Mutating a nanobody against a DUF433 domain-containing protein

The target is a DUF433 domain-containing protein from candidate division MSBL1: MSEVKGKGSKIVKNEEVLGGKPRIEGTRIGVVDIVELYSELDYHPERIATELDLRIEQVFSALQYFYEHPNEIREEMKKRRNCSKNG

The starting nanobody and first template, numbered sequentially along its chain: QVQLVESGGGLVQAGGTLKLSCAASGSIADIDIMAWYRQAPGKQRELVASILASGIIVYADSVKGRFTISKDNAENTLYLRMNSLKPEDTAVYYCKAIRLLLHGSLNYWGQGTQVTVSS

Backbone model:
Amino acid sequence: MSEVKGKGSKIVKNEEVLGGKPRIEGTRIGVVDIVELYSELDYHPERIATELDLRIEQVFSALQYFYEHPNEIREEMKKRRNCSKNG
Amino acid sequence: QVQLVESGGGLVQAGGTLKLSCAASGSIADIDIMAWYRQAPGKQRELVASILASGIIVYADSVKGRFTISKDNAENTLYLRMNSLKPEDTAVYYCKAIRLLLHGSLNYWGQGTQVTVSS
């Protein structure tokens, strides 16, 4: 624990929280929420941290997770639309 | 296409209240993110409040506690209730809607509604 004290920003998955979707440890904030703010709403990481009451390293951990697992996160962002009809 | 039309702006004295509406028309079933932005004269457009795809609501610090964003899916309308208005809130307020795609997104903007707060 001592070596990873600053890593209290870990990205975790627990089936009981957000259906097992990747999230910032100790919060209900998903990686997809950070990605939406950063990529779609043009928030700077520092502002994301301020607006969500997070440490900056937590925001960067979520972004790092996204860049390491882009397809997983893109599919998570789409899941709520998988019931849409094409006609 | 989605079309967004803002209303509810106007002139109000400091300390007053306004409620902005953003009516959406067209194919709105797949809108994932909705937000309010504002642009004061000579400044860059800034995000004021948003409702993320997850339902999480995010406010700019400058409006937190004074503004409330909400959405009425039955009326296809996004709202911004603005309390305790300050002259610094004077701006054109814009509604934004985003449809997320597998790669990229589609962005829709309203034409804006003027809010002027006099001291």

The structures and binding effects described here, however plausible, are computed predictions rather than measurements.

1. Does mutating isoleucine 33 to asparagine in CDR1 undermine the template's hold on the target? Result: Yes, it is predicted to undermine it severely. Ile33 packs against the target's helical residues Glu36, Glu40 and Leu41, while the variant has no reliable pose. A polar amide is probably a poor substitute for that hydrocarbon surface.

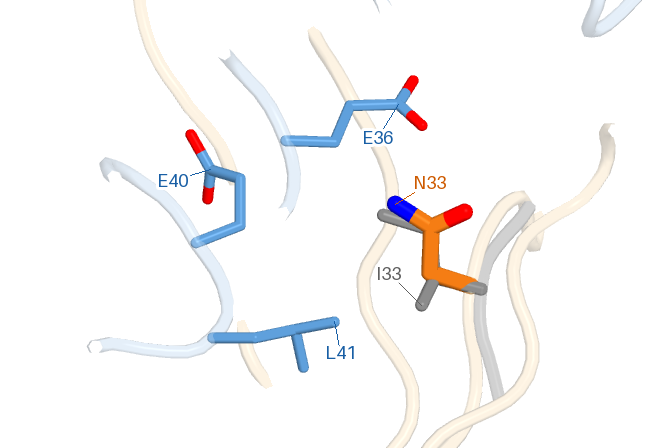
Isoleucine 33 (gray) to asparagine (orange), with target Glu36, Glu40 and Leu41 (blue). Here and below, any dashes link polar atoms that lie close in one sampled model; the text counts only contacts that most of the models share.

2. Is the version with alanine 35 to leucine, in CDR1, a better binder than the template? Result: No, it is modelled as a far poorer binder. Ala35 only grazes target Leu41, and with leucine the complex cannot be placed confidently. There may be no room for a larger side chain.

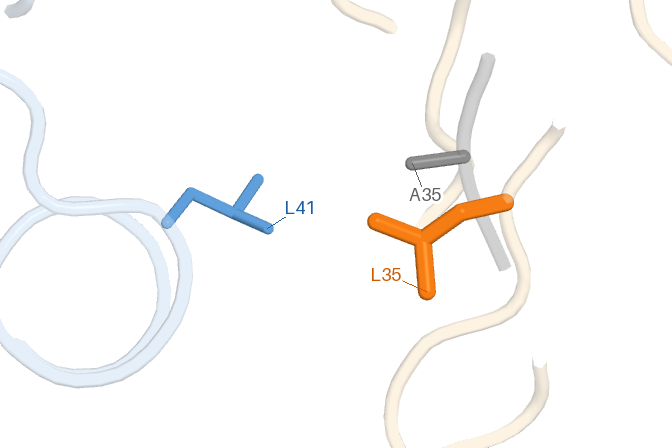
Alanine 35 to leucine, with target Leu41.

3. Can valine 58 to aspartate, in CDR2, be regarded as beneficial for engaging the target? Result: No, it is predicted to be highly detrimental. Val58 rests against target Leu37, Tyr43 and Glu51, whereas the variant finds no dependable pose. Aspartate would put a negative charge in a largely hydrophobic patch, beside another acid.

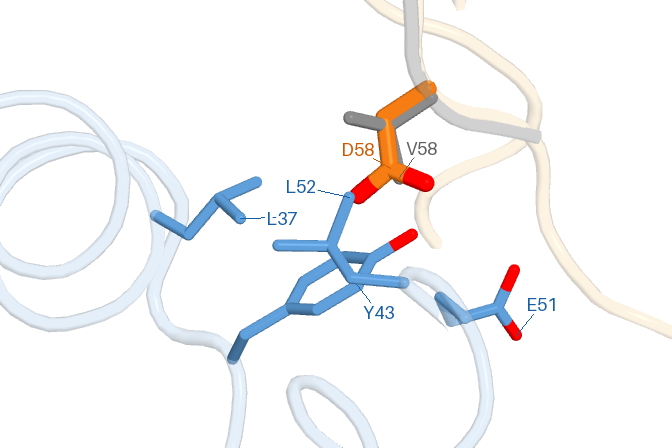
Valine 58 to aspartate, overlaid on the template's pose, with target Leu37, Tyr43 and Glu51.

4. Is leucine 100 to isoleucine, in CDR3, affinity-enhancing, affinity-reducing or affinity-neutral? Result: Affinity-neutral, by prediction. The side chain keeps target Met77 and trades Glu40 for Glu36, so either hydrophobic shape seems to serve. Binder Tyr37, Asp61 and Lys96 lose hydrogen bonds at no evident net cost. The template keeps leucine.

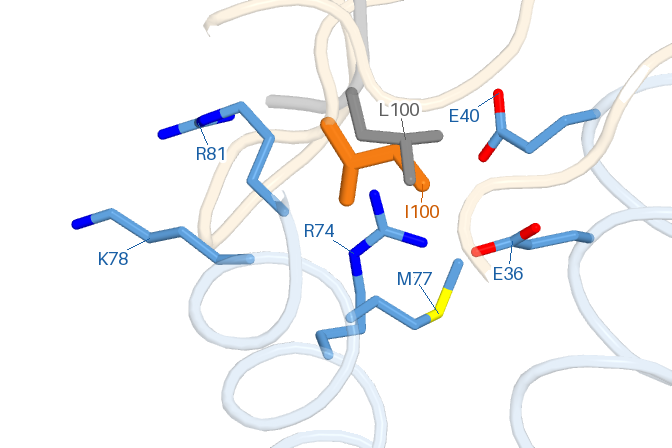
Leucine 100 to isoleucine, with target Glu36, Glu40 and Met77.

5. Does aspartate 32 to glutamate, in CDR1, undermine what the template does well? Result: Yes, it is expected to weaken binding. Both acids lie against Arg81 in a target loop, and glutamate adds a hydrogen bond to its backbone. These contacts do not explain the setback.

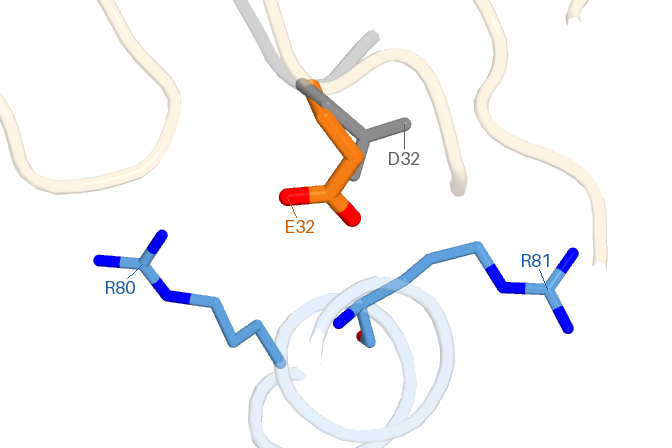
Aspartate 32 to glutamate, with target Arg80 and Arg81.

6. Does alanine 53 to serine, in CDR2, make a better binder than the template? Result: Yes, it is the better binder in the prediction. Serine keeps alanine's backbone hydrogen bond to target Glu36 and adds side-chain hydrogen bonds to Glu36 and Arg80. A small hydroxyl, able to donate and accept, plausibly suits these oppositely charged neighbours. This variant becomes the template.

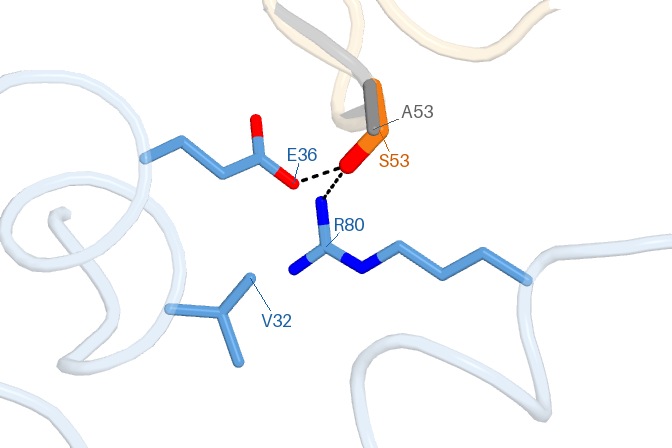
Alanine 53 to serine, with target Glu36 and Arg80.

7. Can aspartate 32 to asparagine be considered beneficial for target engagement? Result: No, it is computed to be inconsequential. In this template Asp32 packs and forms a salt bridge with target Arg81, while asparagine merely brushes Met77, Arg80 and Arg81. Binder Leu100 gains packing on target Glu36, and binder Asp61 and Lys96 lose hydrogen bonds. The salt bridge appears dispensable, but the template is unchanged.

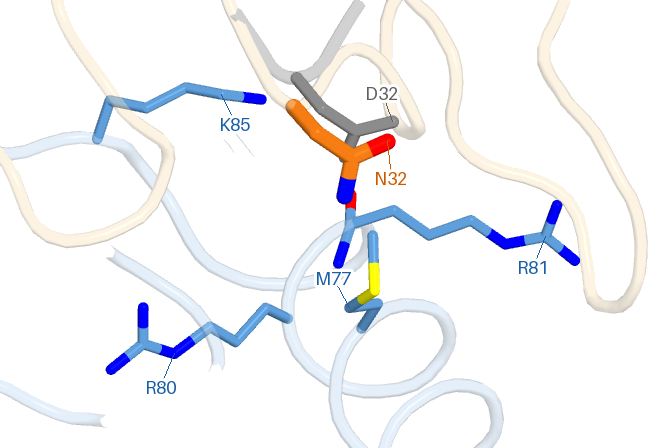
Aspartate 32 to asparagine, with target Met77, Arg80 and Arg81.

8. Categorise leucine 52 to glutamate, in CDR2: does it enhance affinity, reduce it or leave it alone? Result: Strongly affinity-reducing, as modelled. Leu52 lies against target Asp33 and Leu37, and the variant yields no trustworthy pose. Glutamate likely spoils hydrophobic packing while bringing its charge close to the target's acids.

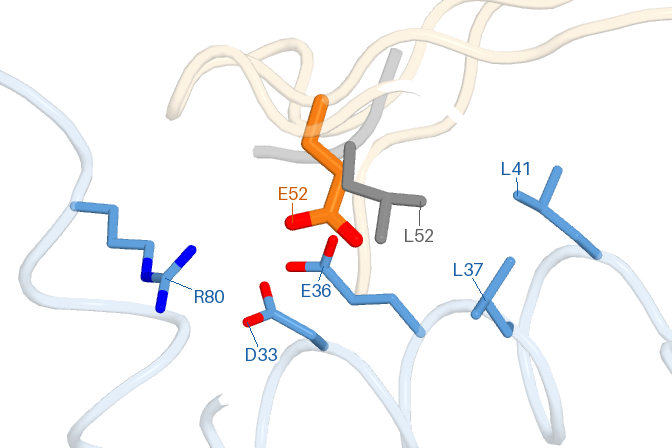
Leucine 52 to glutamate, overlaid on the template's pose, with target Asp33, Glu36 and Leu37.

9. Does serine 53 to glutamate undermine the template's fit to the target? Result: Yes, predicted binding suffers. Serine's hydrogen bonds to target Glu36 and Arg80 give way to a glancing contact with Arg80. Binder Lys96 also loses its bond to the target's Glu40 backbone, though binder Leu100 reaches Glu36. Glutamate is probably too long here, and repelled by Glu36.

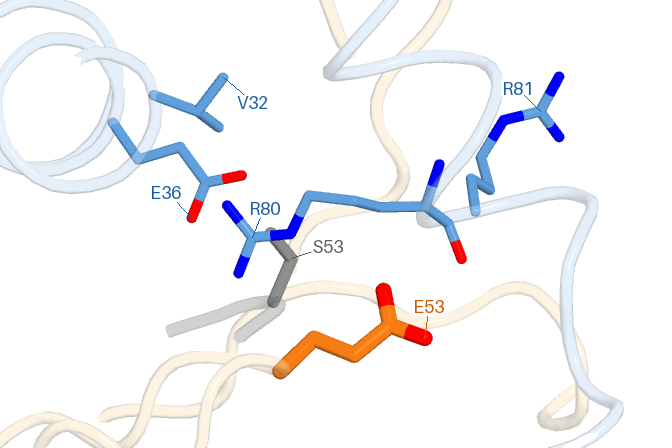
Serine 53 to glutamate, with target Glu36 and Arg80.

10. Is the leucine 52 to glycine version a better binder than the template? Result: No, it is expected to be a poorer binder. Packing against target Asp33 and Leu37 disappears, leaving slight contact with Glu36. Binder Ser50 settles against target Leu41, while binder Asp61 and Lys96 lose hydrogen bonds. Glycine does less harm than glutamate, suggesting that lost packing is costly and an added acid costlier.

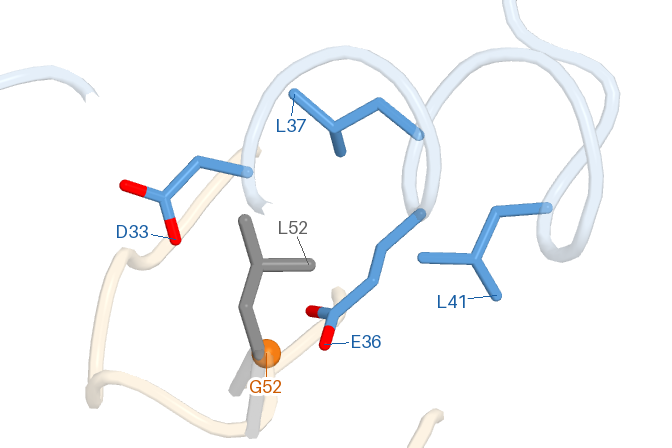
Leucine 52 to glycine, with target Asp33, Glu36 and Leu37.

11. Can serine 105 to asparagine, in CDR3, be regarded as beneficial for engagement? Result: No, it is modelled as detrimental. Both residues hydrogen-bond to target Glu40, but binder Lys96 loses its bond to that residue's backbone. The bulkier amide may fit less well, though the cause is uncertain, since the Lys96 bond also vanishes in harmless variants.

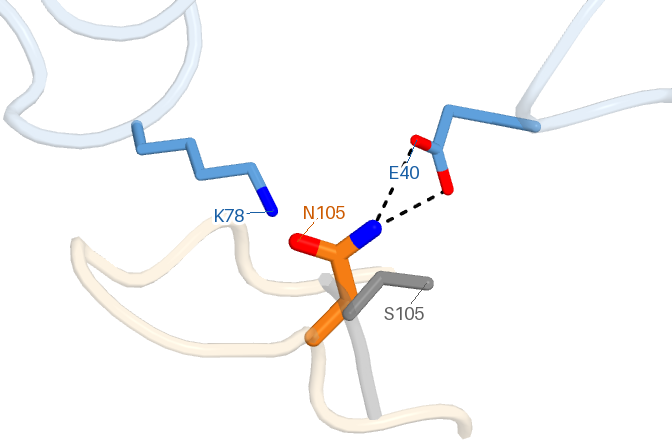
Serine 105 to asparagine, with target Glu40.

12. With Ser53 in the template, is leucine 100 to isoleucine affinity-enhancing, affinity-reducing or affinity-neutral? Result: It is predicted to be affinity-neutral. Packing again shifts from target Glu40 to Glu36, while contact with Met77 and a backbone hydrogen bond to Arg81 persist. Where the side chain branches seems to matter little, and leucine stays.

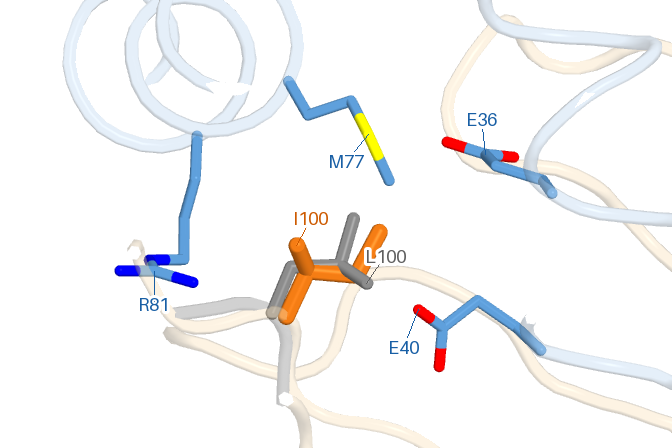
Leucine 100 to isoleucine, with target Glu36, Glu40, Met77 and Arg81.

13. Does aspartate 30 to asparagine, in CDR1, undermine what the template achieves? Result: No, it keeps pace in the prediction. Packing against target Arg81 is replaced by a hydrogen bond to Arg80, and binder Asp32 also comes away from Arg81. The charge seems unnecessary, but the mutation is not kept.

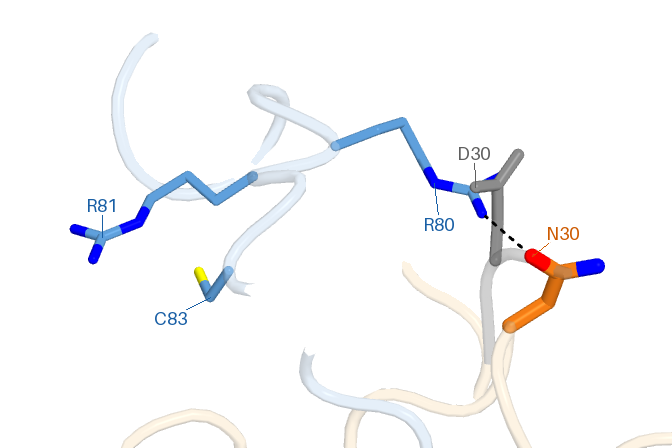
Aspartate 30 to asparagine, with target Arg80 and Arg81.

14. Does aspartate 30 to serine give a better binder than the template? Result: No, they are computed to be on par. Aspartate lies against target Arg81, whereas serine makes no lasting contact with the target. This position therefore probably contributes little, and Asp30 remains.

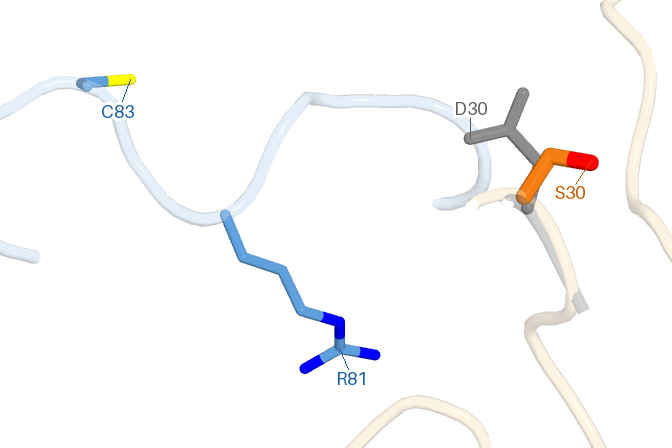
Aspartate 30 to serine, with target Arg81.

15. Can valine 58 to leucine be counted as beneficial for engaging the target? Result: Yes, it is predicted to be beneficial. Leucine meets the same target residues, Leu37, Tyr43 and Glu51, and may fill the patch more fully. Binder Asp61 gains a salt bridge to target Arg47 and binder Leu100 reaches Glu36. Less helpfully, binder Lys64 nears the like-charged Arg47, and binder Asp61 and Lys96 lose hydrogen bonds. This variant becomes the template.

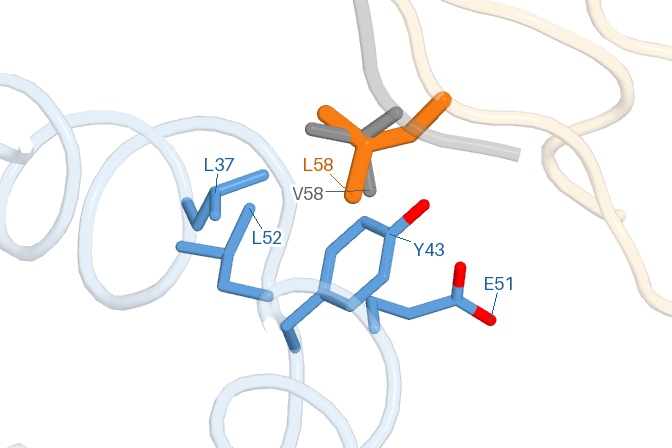
Valine 58 to leucine, with target Leu37, Tyr43 and Glu51.

16. With Leu58 in the template, how should aspartate 32 to asparagine be categorised: affinity-enhancing, affinity-reducing or affinity-neutral? Result: Affinity-enhancing, as modelled. Packing against target Arg81 gives way to a hydrogen bond with the Met77 backbone, to which an amide can donate. The same mutation was neutral earlier, so Leu58 may shift the pose enough to allow this bond. This variant becomes the template.

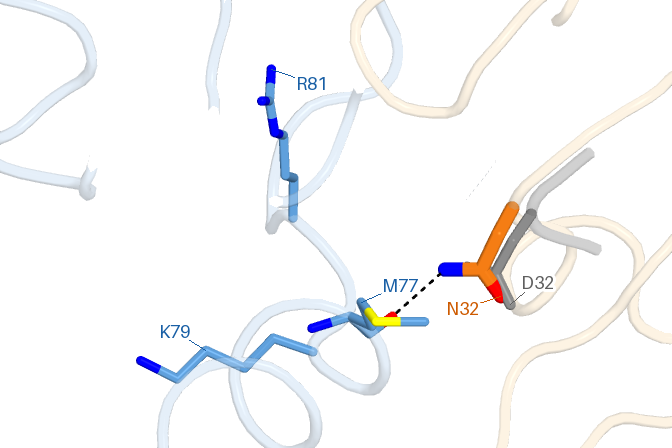
Aspartate 32 to asparagine, with target Met77 and Arg81.

17. Does isoleucine 33 to alanine undermine the template's grip on the target? Result: Yes, it is expected to do so badly. Packing against target Glu36, Glu40 and Leu41 dwindles to a faint touch on Glu36. New contacts from binder Lys96, Ile98 and Gly104, to target Glu40, Leu41 and Arg74 respectively, do not compensate. As with asparagine, the missing hydrophobic bulk is the likely cause.

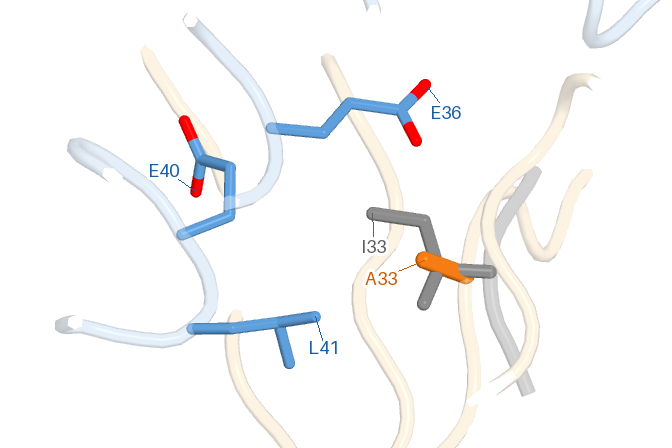
Isoleucine 33 to alanine, with target Glu36, Glu40 and Leu41.

18. Is the version with serine 50 to aspartate, in CDR2, a better binder than the template? Result: No, their predicted binding is on par. Serine scarcely reaches target Leu41, while aspartate packs against it and hydrogen-bonds to Tyr43. Binder Asp30 and Asn32 gain contact with target Arg81, but binder Arg99 approaches that like charge. The cost of partly burying an acid may offset the gains. Ser50 stays.

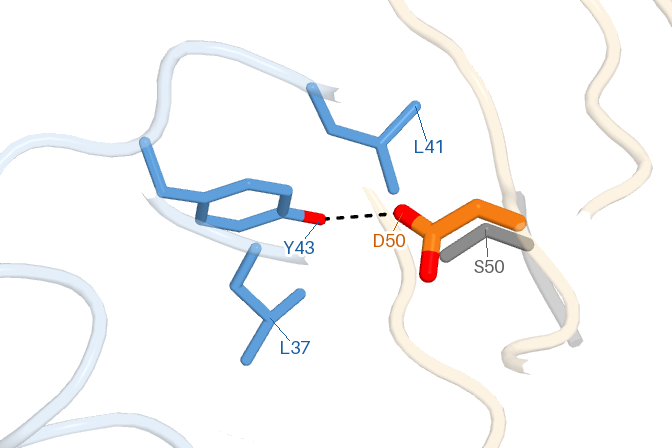
Serine 50 to aspartate, with target Leu41 and Tyr43.

The best design overall is variant 16, carrying alanine 53 to serine, valine 58 to leucine and aspartate 32 to asparagine. It has a confidently modelled interface and is predicted to bind far better than the starting nanobody.

Its sequence is: QVQLVESGGGLVQAGGTLKLSCAASGSIADINIMAWYRQAPGKQRELVASILSSGIILYADSVKGRFTISKDNAENTLYLRMNSLKPEDTAVYYCKAIRLLLHGSLNYWGQGTQVTVSS

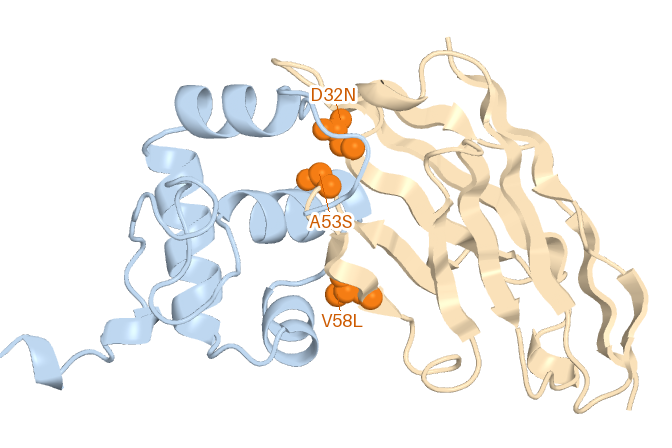
The final complex, with the target pale blue, the binder pale orange and the mutated side chains as orange spheres.

For this target, the predictions favor sizeable hydrophobic side chains over the helical surface around its Leu37 and Leu41: binder Ile33, Leu52 and Leu58, the last also meeting target Tyr43. At binder position 100, leucine or isoleucine serves against target Met77. Compact polar residues suit the nearby sites, with binder Ser53 bonding to target Glu36, Ser105 to Glu40 and, alongside Leu58, Asn32 to the Met77 backbone. Binder positions 30 and 50 tolerate the substitutions tried.

The predictions argue against acids at binder positions 52, 53 and 58, all near target acids, and against shrinking Ile33 or Leu52 or making Ile33 polar. They also disfavor leucine at binder position 35, glutamate at 32 and asparagine at 105. An added hydrogen bond does not by itself ensure better predicted binding.